User: The target is an RNA polymerase sigma-70 factor from Bacteroidota, and the binder is a 66-residue minibinder. Where do they meet?

Target: MRILSSHSHRKIQQGDIKEFEKVFRKFYSSLCRLAFHFTRDRDTAEEIVQDMFYNYWKKKEKIDITGSIEAYLYQAVRNRCLKWIEHIKVQNRYTKEMELQNRIIESGDHTEMETAELNHIIDETLRQLPERCREIFILNRFEGLKYREIATKLSISIKTVEANMGKSLKIFRDRLNLYYQLTR

Starting binder: MTKREELRRKIKALLDGLEEVEEIMEYLREEGDEDDEEYSEIMDELSEIANILENIVIKVLKELAR

This is the structural model for those sequences.
């Protein structure tokens, strides 16, 4: 159902601050969890999301949302996180992450909401992952990159990608086993 | 055996299967030639199987938590 998303953006473009506040409250927590996956720092994640919302409000008349407002917000936060990561990777072999863009846009807002609700277990897994493991896991599971594509994007060997994914899969399975035990 | 208990046994089997997929991937990584294209394709396919199993387990575990 996309009618509510189009309605919300149109109202916000007209300066409806109450509608903006509803959108902010509805998505803030999940967008911060997305940003935390990249930053591993709560304050930085919140700053990224807050800056994204501020920019959206300031530029609302110029923004043309062709899909849902939800898809736009997730894409905007993800793009800001990738730029933040590139900024942090000073002097390292990290070079490119720009080829991540297409999957989220194609999925639409309804699929992204269902993914966010299902991702609570994934969020807990990502908090336990070492930084390199988390980066690679996100590229594979959220952005849909194959291992070779990740290796090329990060300028590392495919064996390094595989090793980091192996660690991530074990941690994720351990988390799933914990939830399995708790659902008795 | 209740319907809930039966479902829990099937989810445990999927979690065991996920562990088997991970062990296969680790074995192939230790033995495989990273320049071999078939090796890379098999690793990608196993990763996709793991992804599917993980998602199914998550969805069913949420139903059990109700």
């Amino acid at each position: 159902m996309r009618i509510l998303s189009s309605h919300s953006h149109r109202k916000i473009q007209q300066g409806d601050i109450k509608e903006f506040e509803k959108v902010f409250r509805k998505f803030y927590s999940s967008l911060c969890r997305l940003a935390f996956h990249f930053t591993r720092d709560r304050d930085t994640a919140e700053e990224i999301v807050q800056d994204m919302f501020y920019n959206y409000w300031k530029k609302k008349e110029k923004i043309d949302i062709t899909g849902s407002i939800e898809a736009y917000l997730y894409q905007a936060v993800r793009n800001r996180c990738l730029k933040w990561i590139e900024h942090i990777k000073v002097q390292n072999r990290y070079t490119k992450e720009m080829e991540l863009q297409n999957r989220i846009i194609e999925s639409g807002d309804h699929t992204e909401m269902e993914t966010a609700e299902l991702n609570h277990i994934i969020d807990e897994t990502l908090r336990q992952l070492p930084e390199r493991c988390r980066e690679i896991f996100i590229l594979n599971r959220f952005e849909g990159l194959k291992y070779r594509e990740i290796a090329t994007k990060l300028s590392i060997s495919i064996k390094t990608v595989e090793a980091n994914m192996g660690k991530s899969l074990k941690i994720f399975r351990d988390r799933l086993n914990l939830y399995y035990q708790l659902t008795r | 055996m209740t319907k809930r208990e039966e479902l829990r046994r099937k989810i445990k089997a999927l979690l065991d299967g996920l562990e088997e997929v991970e062990e296969i991937m680790e074995y192939l990584r230790e033995e495989g030639d990273e320049d071999d294209e078939e090796y890379s394709e098999i690793m990608d396919e196993l990763s996709e199987i793991a992804n599917i199993l993980e998602n199914i387990v998550i969805k069913v575990l949420k139903e059990l938590a109700r």

Expert: The binder's two helices lie across a mostly helical site. It includes a hydrophobic stretch around target Leu169, Leu176 and Tyr180, along with the target's charged Arg141, Lys159, Glu162 and Arg173. All structures and binding effects here are computed predictions, not experimental measurements.

User: What happens with Glu19 to Gln, Met25 to Gln and Lys62 to Arg in the binder?

Expert: This variant is predicted to be harmful, so the start remains the working design. Gln19 still touches target Arg173. Gln25 trades methionine's packing against target Tyr147 and Leu169 for a hydrogen bond to Tyr147, and Arg62 loses lysine's contact with target Leu118. Lost nonpolar contact may be the cost.

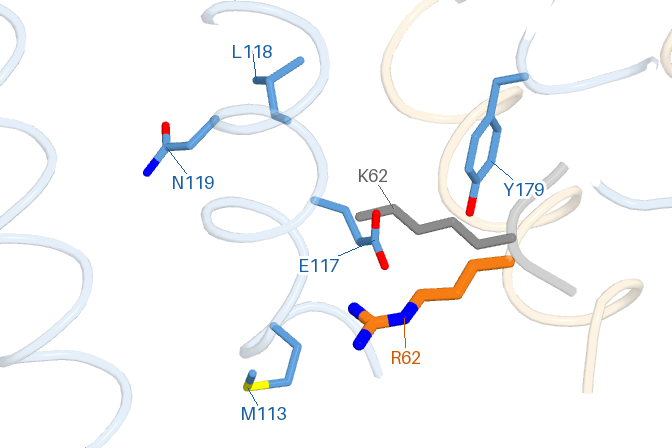
Lys62 to Arg, with the old side chain gray, the new one orange and target residues, including Leu118 and Tyr179, blue. Throughout, dashed lines are the polar contacts of just the one model drawn; only those that persist from model to model count as bonds in the text.

User: And Lys62 to Tyr alone?

Expert: It is computed to be strongly unfavorable. Lysine rests against target Leu118, but the tyrosine variant cannot be placed reliably on the target, so there are no new contacts to explain the result.

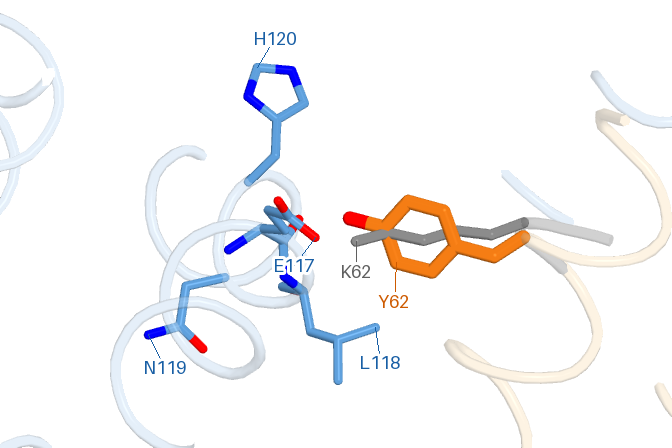
Lys62 to Tyr, overlaid on the earlier pose near target Glu117, Leu118 and Asn119.

User: What about Arg29 to His?

Expert: This substitution is predicted to be helpful, and it enters the working design. Histidine keeps arginine's backbone hydrogen bond to target Lys159 and its contacts with target Glu162 and Ala163. It adds packing against Lys159 and a hydrogen bond to Glu162. A compact polar ring plausibly suits this spot between opposite charges.

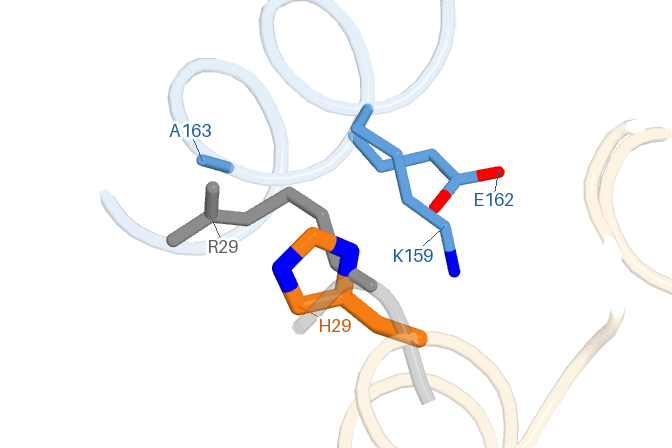
Arg29 to His beside target Lys159, Glu162 and Ala163.

User: How do Leu15 to Phe, Lys62 to Tyr and Arg66 to Gln fare?

Expert: Together they are computed to be unfavorable and are dropped. Phe15 keeps leucine's partners, and Gln66 gains contact with target Thr111. Tyr62 lies against target Thr115 and Leu118, without the hydrogen bond that Lys62 now makes to the target's Met113 backbone. Binder Arg4 and Arg8 also lose hydrogen bonds to the target's C-terminal backbone, which may contribute.

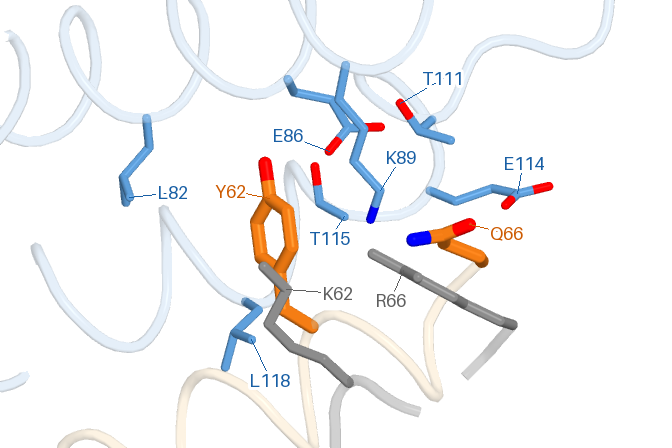
Lys62 to Tyr and Arg66 to Gln, with target Thr111, Glu114, Thr115 and Leu118.

User: What does Asn55 to Asp do?

Expert: It is predicted to be harmful, so the working design stands. Asparagine has no steady partner, whereas aspartate forms a salt bridge with target Arg141. However, binder Ser47 loses its hydrogen bonds to target Arg141 and Tyr147, so the new charge pair may cost more than it supplies here.

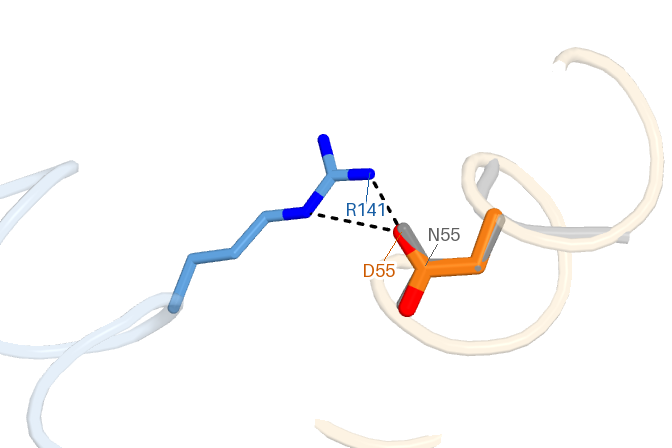
Asn55 to Asp beside target Arg141, with the old binder overlaid on the new pose.

User: What about Glu26 to Trp, Ser40 to Gln and Lys59 to Gln?

Expert: The variant is predicted to be harmless but no improvement, and is not kept. Positions 26 and 59 have no stable target contact before or after. Gln40 reaches further than serine, hydrogen bonding to target Arg148 and leaning on target Ile158. Lost contacts elsewhere, with target Leu176 and Lys159, may offset that.

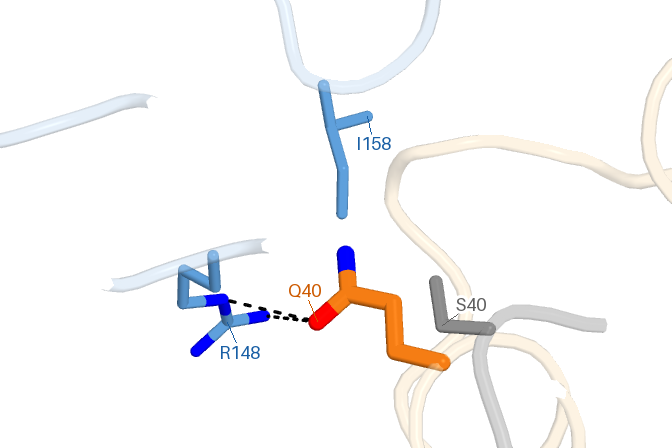
Ser40 to Gln with target Arg148 and Ile158.

User: And Glu37 to Asn?

Expert: The computed effect is neutral, and Glu37 stays. Glutamate only grazes target Arg148 and asparagine has no lasting contact, suggesting that this charge contributes little.

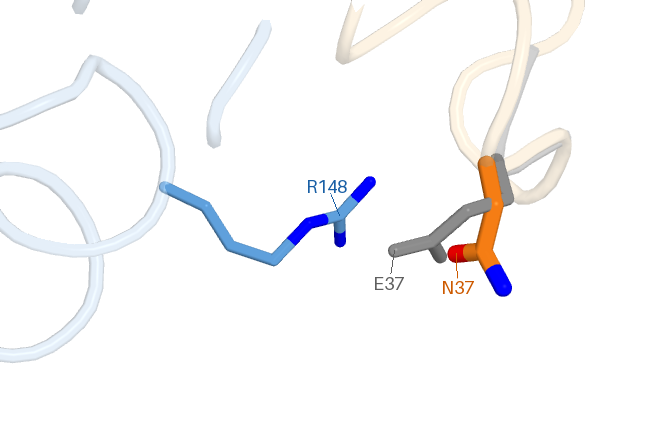
Glu37 to Asn near target Arg148.

User: How about Ser40 to Asn?

Expert: It is predicted to be harmless, without a gain to carry forward. Serine brushes target Arg148 and Ile158, and asparagine adds only an equally faint touch on target Glu162.

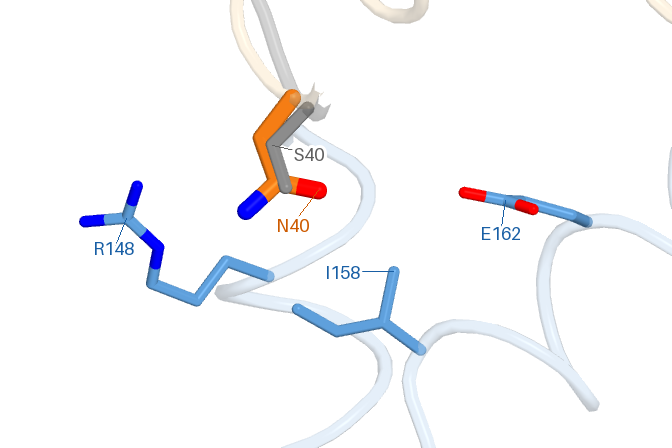
Ser40 to Asn near target Arg148, Ile158 and Glu162.

User: What comes of Lys12 to Ala, Glu26 to Trp and Arg66 to Thr?

Expert: This combination is predicted to be very harmful and is discarded. No dependable pose emerges. Of the original residues, only Lys12 steadily touches the target, at Tyr180. Removing its long chain from that ring is a possible cause, but no variant isolates it.

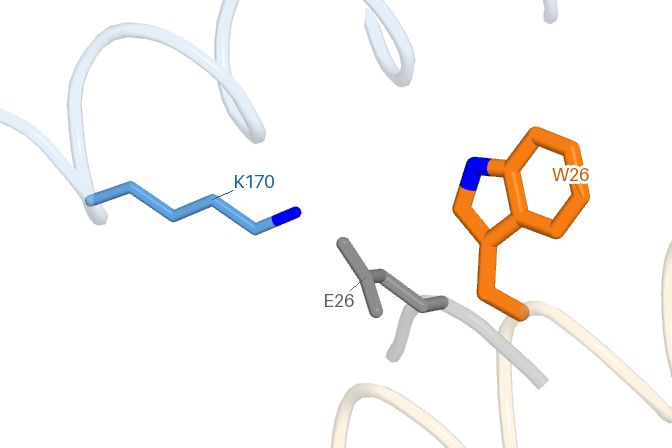
Glu26 to Trp, overlaid on the earlier pose near target Lys170.

User: And Leu15 to Phe, Leu28 to Val and His29 to Tyr?

Expert: They are computed to be strongly unfavorable, so none is adopted. Tyr29 keeps histidine's packing but loses the hydrogen bond to target Glu162, and Val28 gives up a faint contact with target Lys159. Phe15 still meets target Leu176, Asn177 and Tyr180, yet binder Arg4 and Arg8 lose hydrogen bonds to the target backbone. Both Phe15 variants share that loss, hinting that the larger ring disturbs this end.

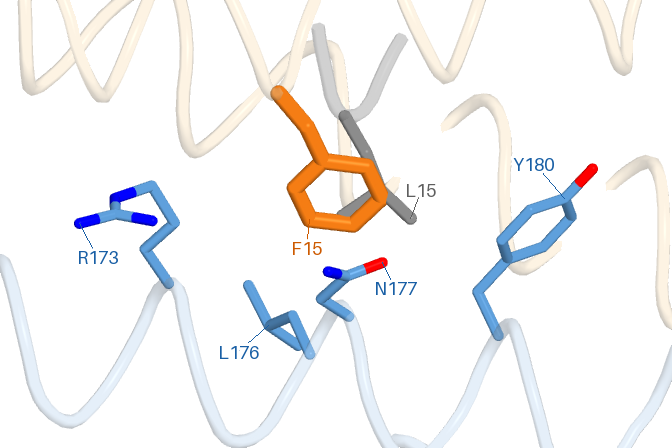
Leu15 to Phe among target Arg173, Leu176, Asn177 and Tyr180.

User: What about Glu54 to Leu, Asn55 to Asp and Arg66 to Gln?

Expert: This variant is computed to be favorable and becomes the working design. The pose shifts, and the salt bridge to target Arg141 passes from Glu54 to Asp55. Where glutamate touches target Phe172 and Leu176, Leu54 sits against target Phe137 and Arg141. Gln66 only skims the target, while binder Asn51 gains a hydrogen bond to target Asn140. Since Asp55 alone is predicted to be harmful, it may need a nonpolar neighbor in place of another acid, though the individual contributions are unresolved.

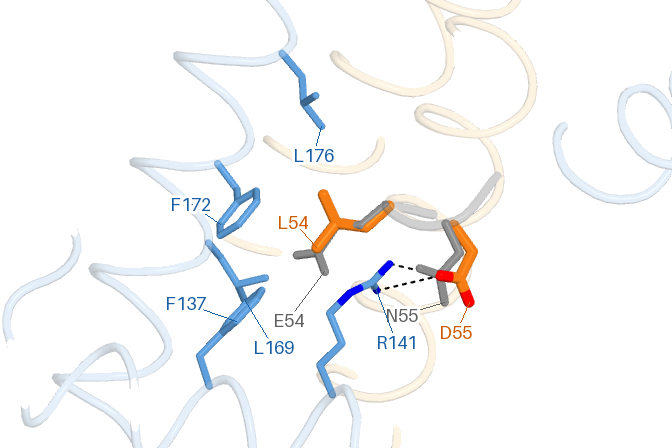
Glu54 to Leu and Asn55 to Asp near target Phe137, Arg141 and Phe172, with the old binder overlaid on the new pose.

User: How do Tyr39 to His, Ser40 to Asn and Lys59 to Asp fare?

Expert: They are predicted to be helpful, and all three join the working design. The pose shifts again. His39 keeps tyrosine's hydrogen bond to target Glu162 but not the one to target Lys159, and Asn40 exchanges serine's current hydrogen bond to target Arg148 for light contacts. Position 59, previously unengaged, now meets target Lys96, where an acid should be more welcome than a lysine. Binder Glu34 also gains hydrogen bonds to the backbone of target Ile158 and Lys159, and binder Ile49 reaches target Leu82. The credit belongs to the set.

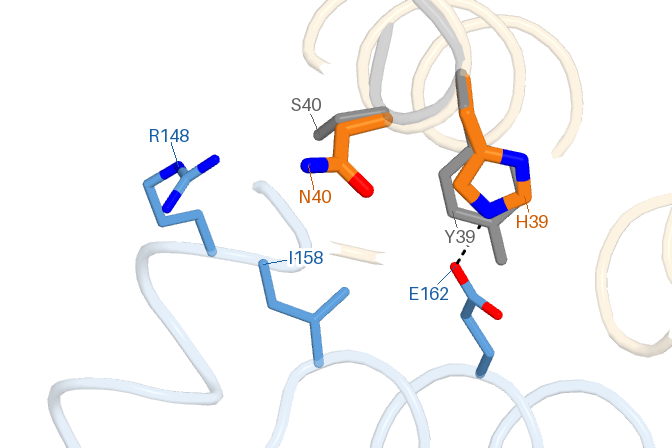
Tyr39 to His and Ser40 to Asn near target Arg148, Ile158 and Glu162, with the old binder overlaid on the new pose.

User: What about Glu34 to Pro, Ser47 to Thr and Ile52 to Thr?

Expert: The set is computed to be neutral and is left out. Pro34 still touches target Ile158 but lacks glutamate's hydrogen bonds to the target backbone, and Thr52 loses isoleucine's contact with target Lys89. Thr47 adds a hydrogen bond to target Tyr147, which may partly compensate.

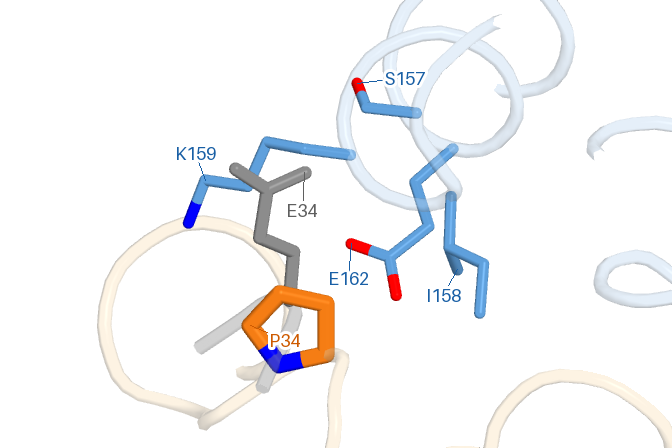
Glu34 to Pro beside target Ser157, Ile158 and Lys159.

User: And Met25 to Trp, His29 to Asn and Asp44 to Trp?

Expert: This variant is predicted to be very harmful and is rejected. Trp25 spreads beyond methionine's contact with target Leu169 to reach target Tyr147, Glu162, Met165 and Gly166. Asn29 keeps histidine's hydrogen bonds but loses its packing, and Trp44 loses aspartate's hydrogen bond to the target's Tyr147 backbone. Added bulk apparently cannot make up for those interactions, or is itself a burden.

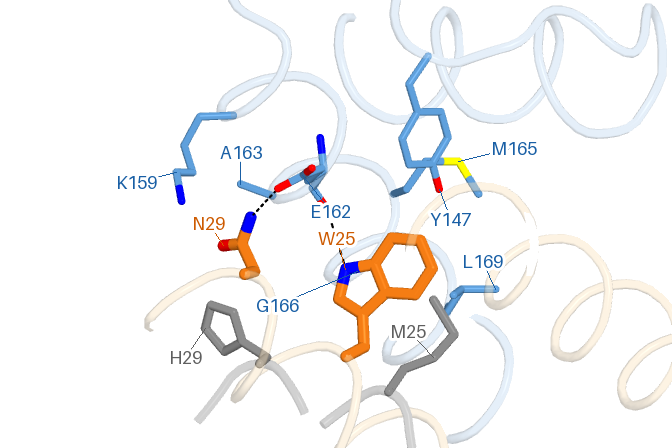
Met25 to Trp and His29 to Asn, with target Tyr147, Lys159, Glu162 and Leu169.

User: What does Lys62 to Gln do?

Expert: It is predicted to be harmless, with no advantage, so lysine stays. Glutamine retains the contact with target Leu118 and drops the one with target Thr115. A positive charge seems unnecessary here.

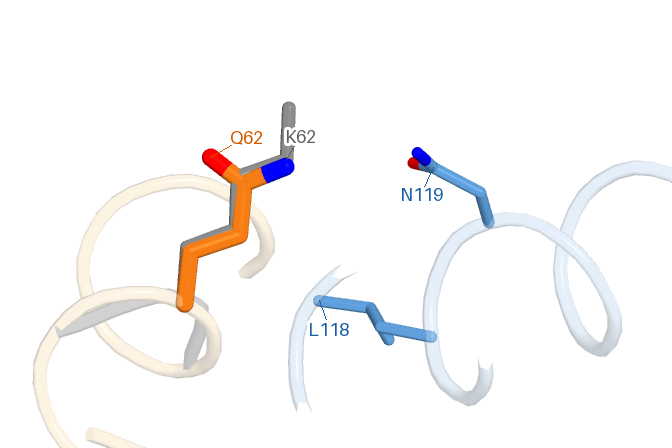
Lys62 to Gln near target Leu118 and Asn119, with the old binder overlaid on the new pose.

User: How about Leu14 to Ser, Glu22 to Ile and Glu23 to Leu?

Expert: Their computed effect is neutral, leaving the working design unchanged. Positions 14 and 23 make no steady target contact either way. Ile22 gives up the salt bridge to target Arg173 but still lies against it and target Leu169, and adds target Lys170. Binder Glu19 now pairs with that arginine, perhaps covering the loss.

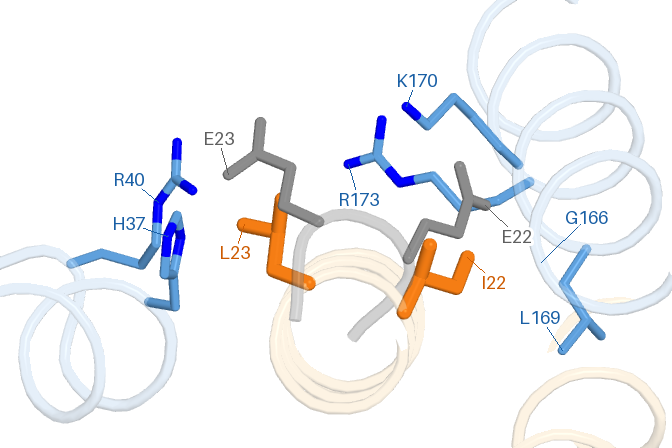
Glu22 to Ile and Glu23 to Leu near target Leu169, Lys170 and Arg173.

User: And Glu22 to Leu, Glu23 to Asp and Leu46 to His?

Expert: These are predicted to be harmless, but bring no gain and are not retained. Leu22 has the same partners as isoleucine, and binder Glu19 again takes over the salt bridge to target Arg173. At previously unengaged positions, Asp23 pairs with target Lys170 and His46 grazes target Leu34. Lost packing against target Leu82 and Phe137 may cancel any benefit.

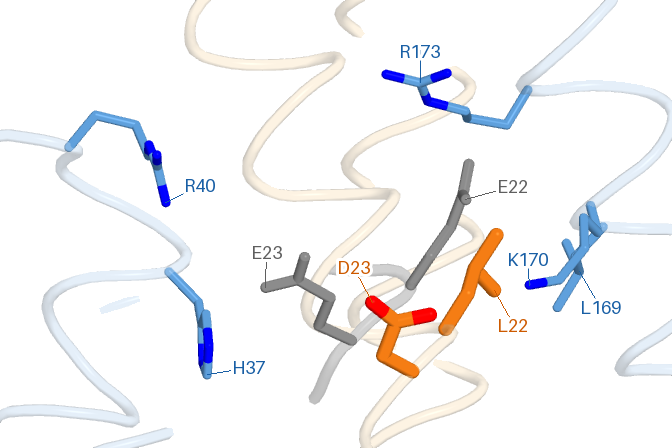
Glu22 to Leu and Glu23 to Asp near target Leu169, Lys170 and Arg173.

User: What about Met43 to Ala?

Expert: It is computed to be neutral, and methionine stays. Alanine still touches target Tyr147 but no longer reaches target Glu162, suggesting that the long side chain is dispensable.

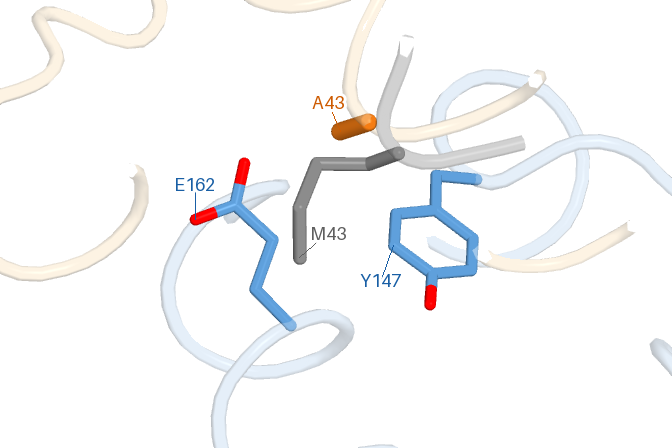
Met43 to Ala beside target Tyr147 and Glu162.

User: Which design comes out best overall?

Expert: It is the one carrying Arg29 to His, Tyr39 to His, Ser40 to Asn, Glu54 to Leu, Asn55 to Asp, Lys59 to Asp and Arg66 to Gln. It is computed to be far more favorable than the start, with a confidently predicted interface.

Final binder: MTKREELRRKIKALLDGLEEVEEIMEYLHEEGDEDDEEHNEIMDELSEIANILLDIVIDVLKELAQ

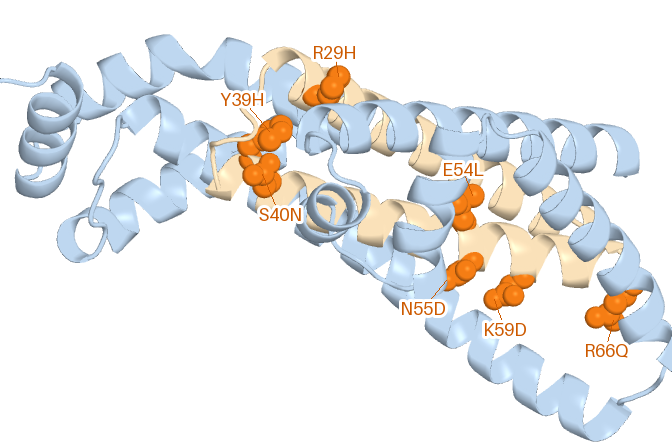
The whole final complex, with the target pale blue, the binder pale orange and side chains that differ from the start as orange spheres.

User: What does this target want from a binder?

Expert: The predictions favor aliphatic packing along the target's C-terminal helix. Binder Ile11, Lys12, Leu15 and Leu61 surround target Tyr180, binder Val57 and Ile58 cover target Leu176, and binder Met25 meets target Leu169. Binder Arg4 and Arg8 supply hydrogen bonds to the backbone at that end.

Near target Lys159 and Glu162, they favor histidine at binder position 29, which both packs and hydrogen bonds. At target Arg141, they favor nonpolar Leu54 beside acidic Asp55, introduced together with Gln66. Binder Asp59, facing target Lys96, is favored in company with polar His39 and Asn40. Binder positions 22, 37, 40 and 43 appear tolerant.

The predictions argue against tyrosine at binder position 62, where lysine or glutamine serves, and against Asp55 while Glu54 remains. With less certainty, because the substitutions come in groups, they also discourage shortening Lys12, enlarging Leu15, or replacing Met25, His29 or Asp44 in the binder.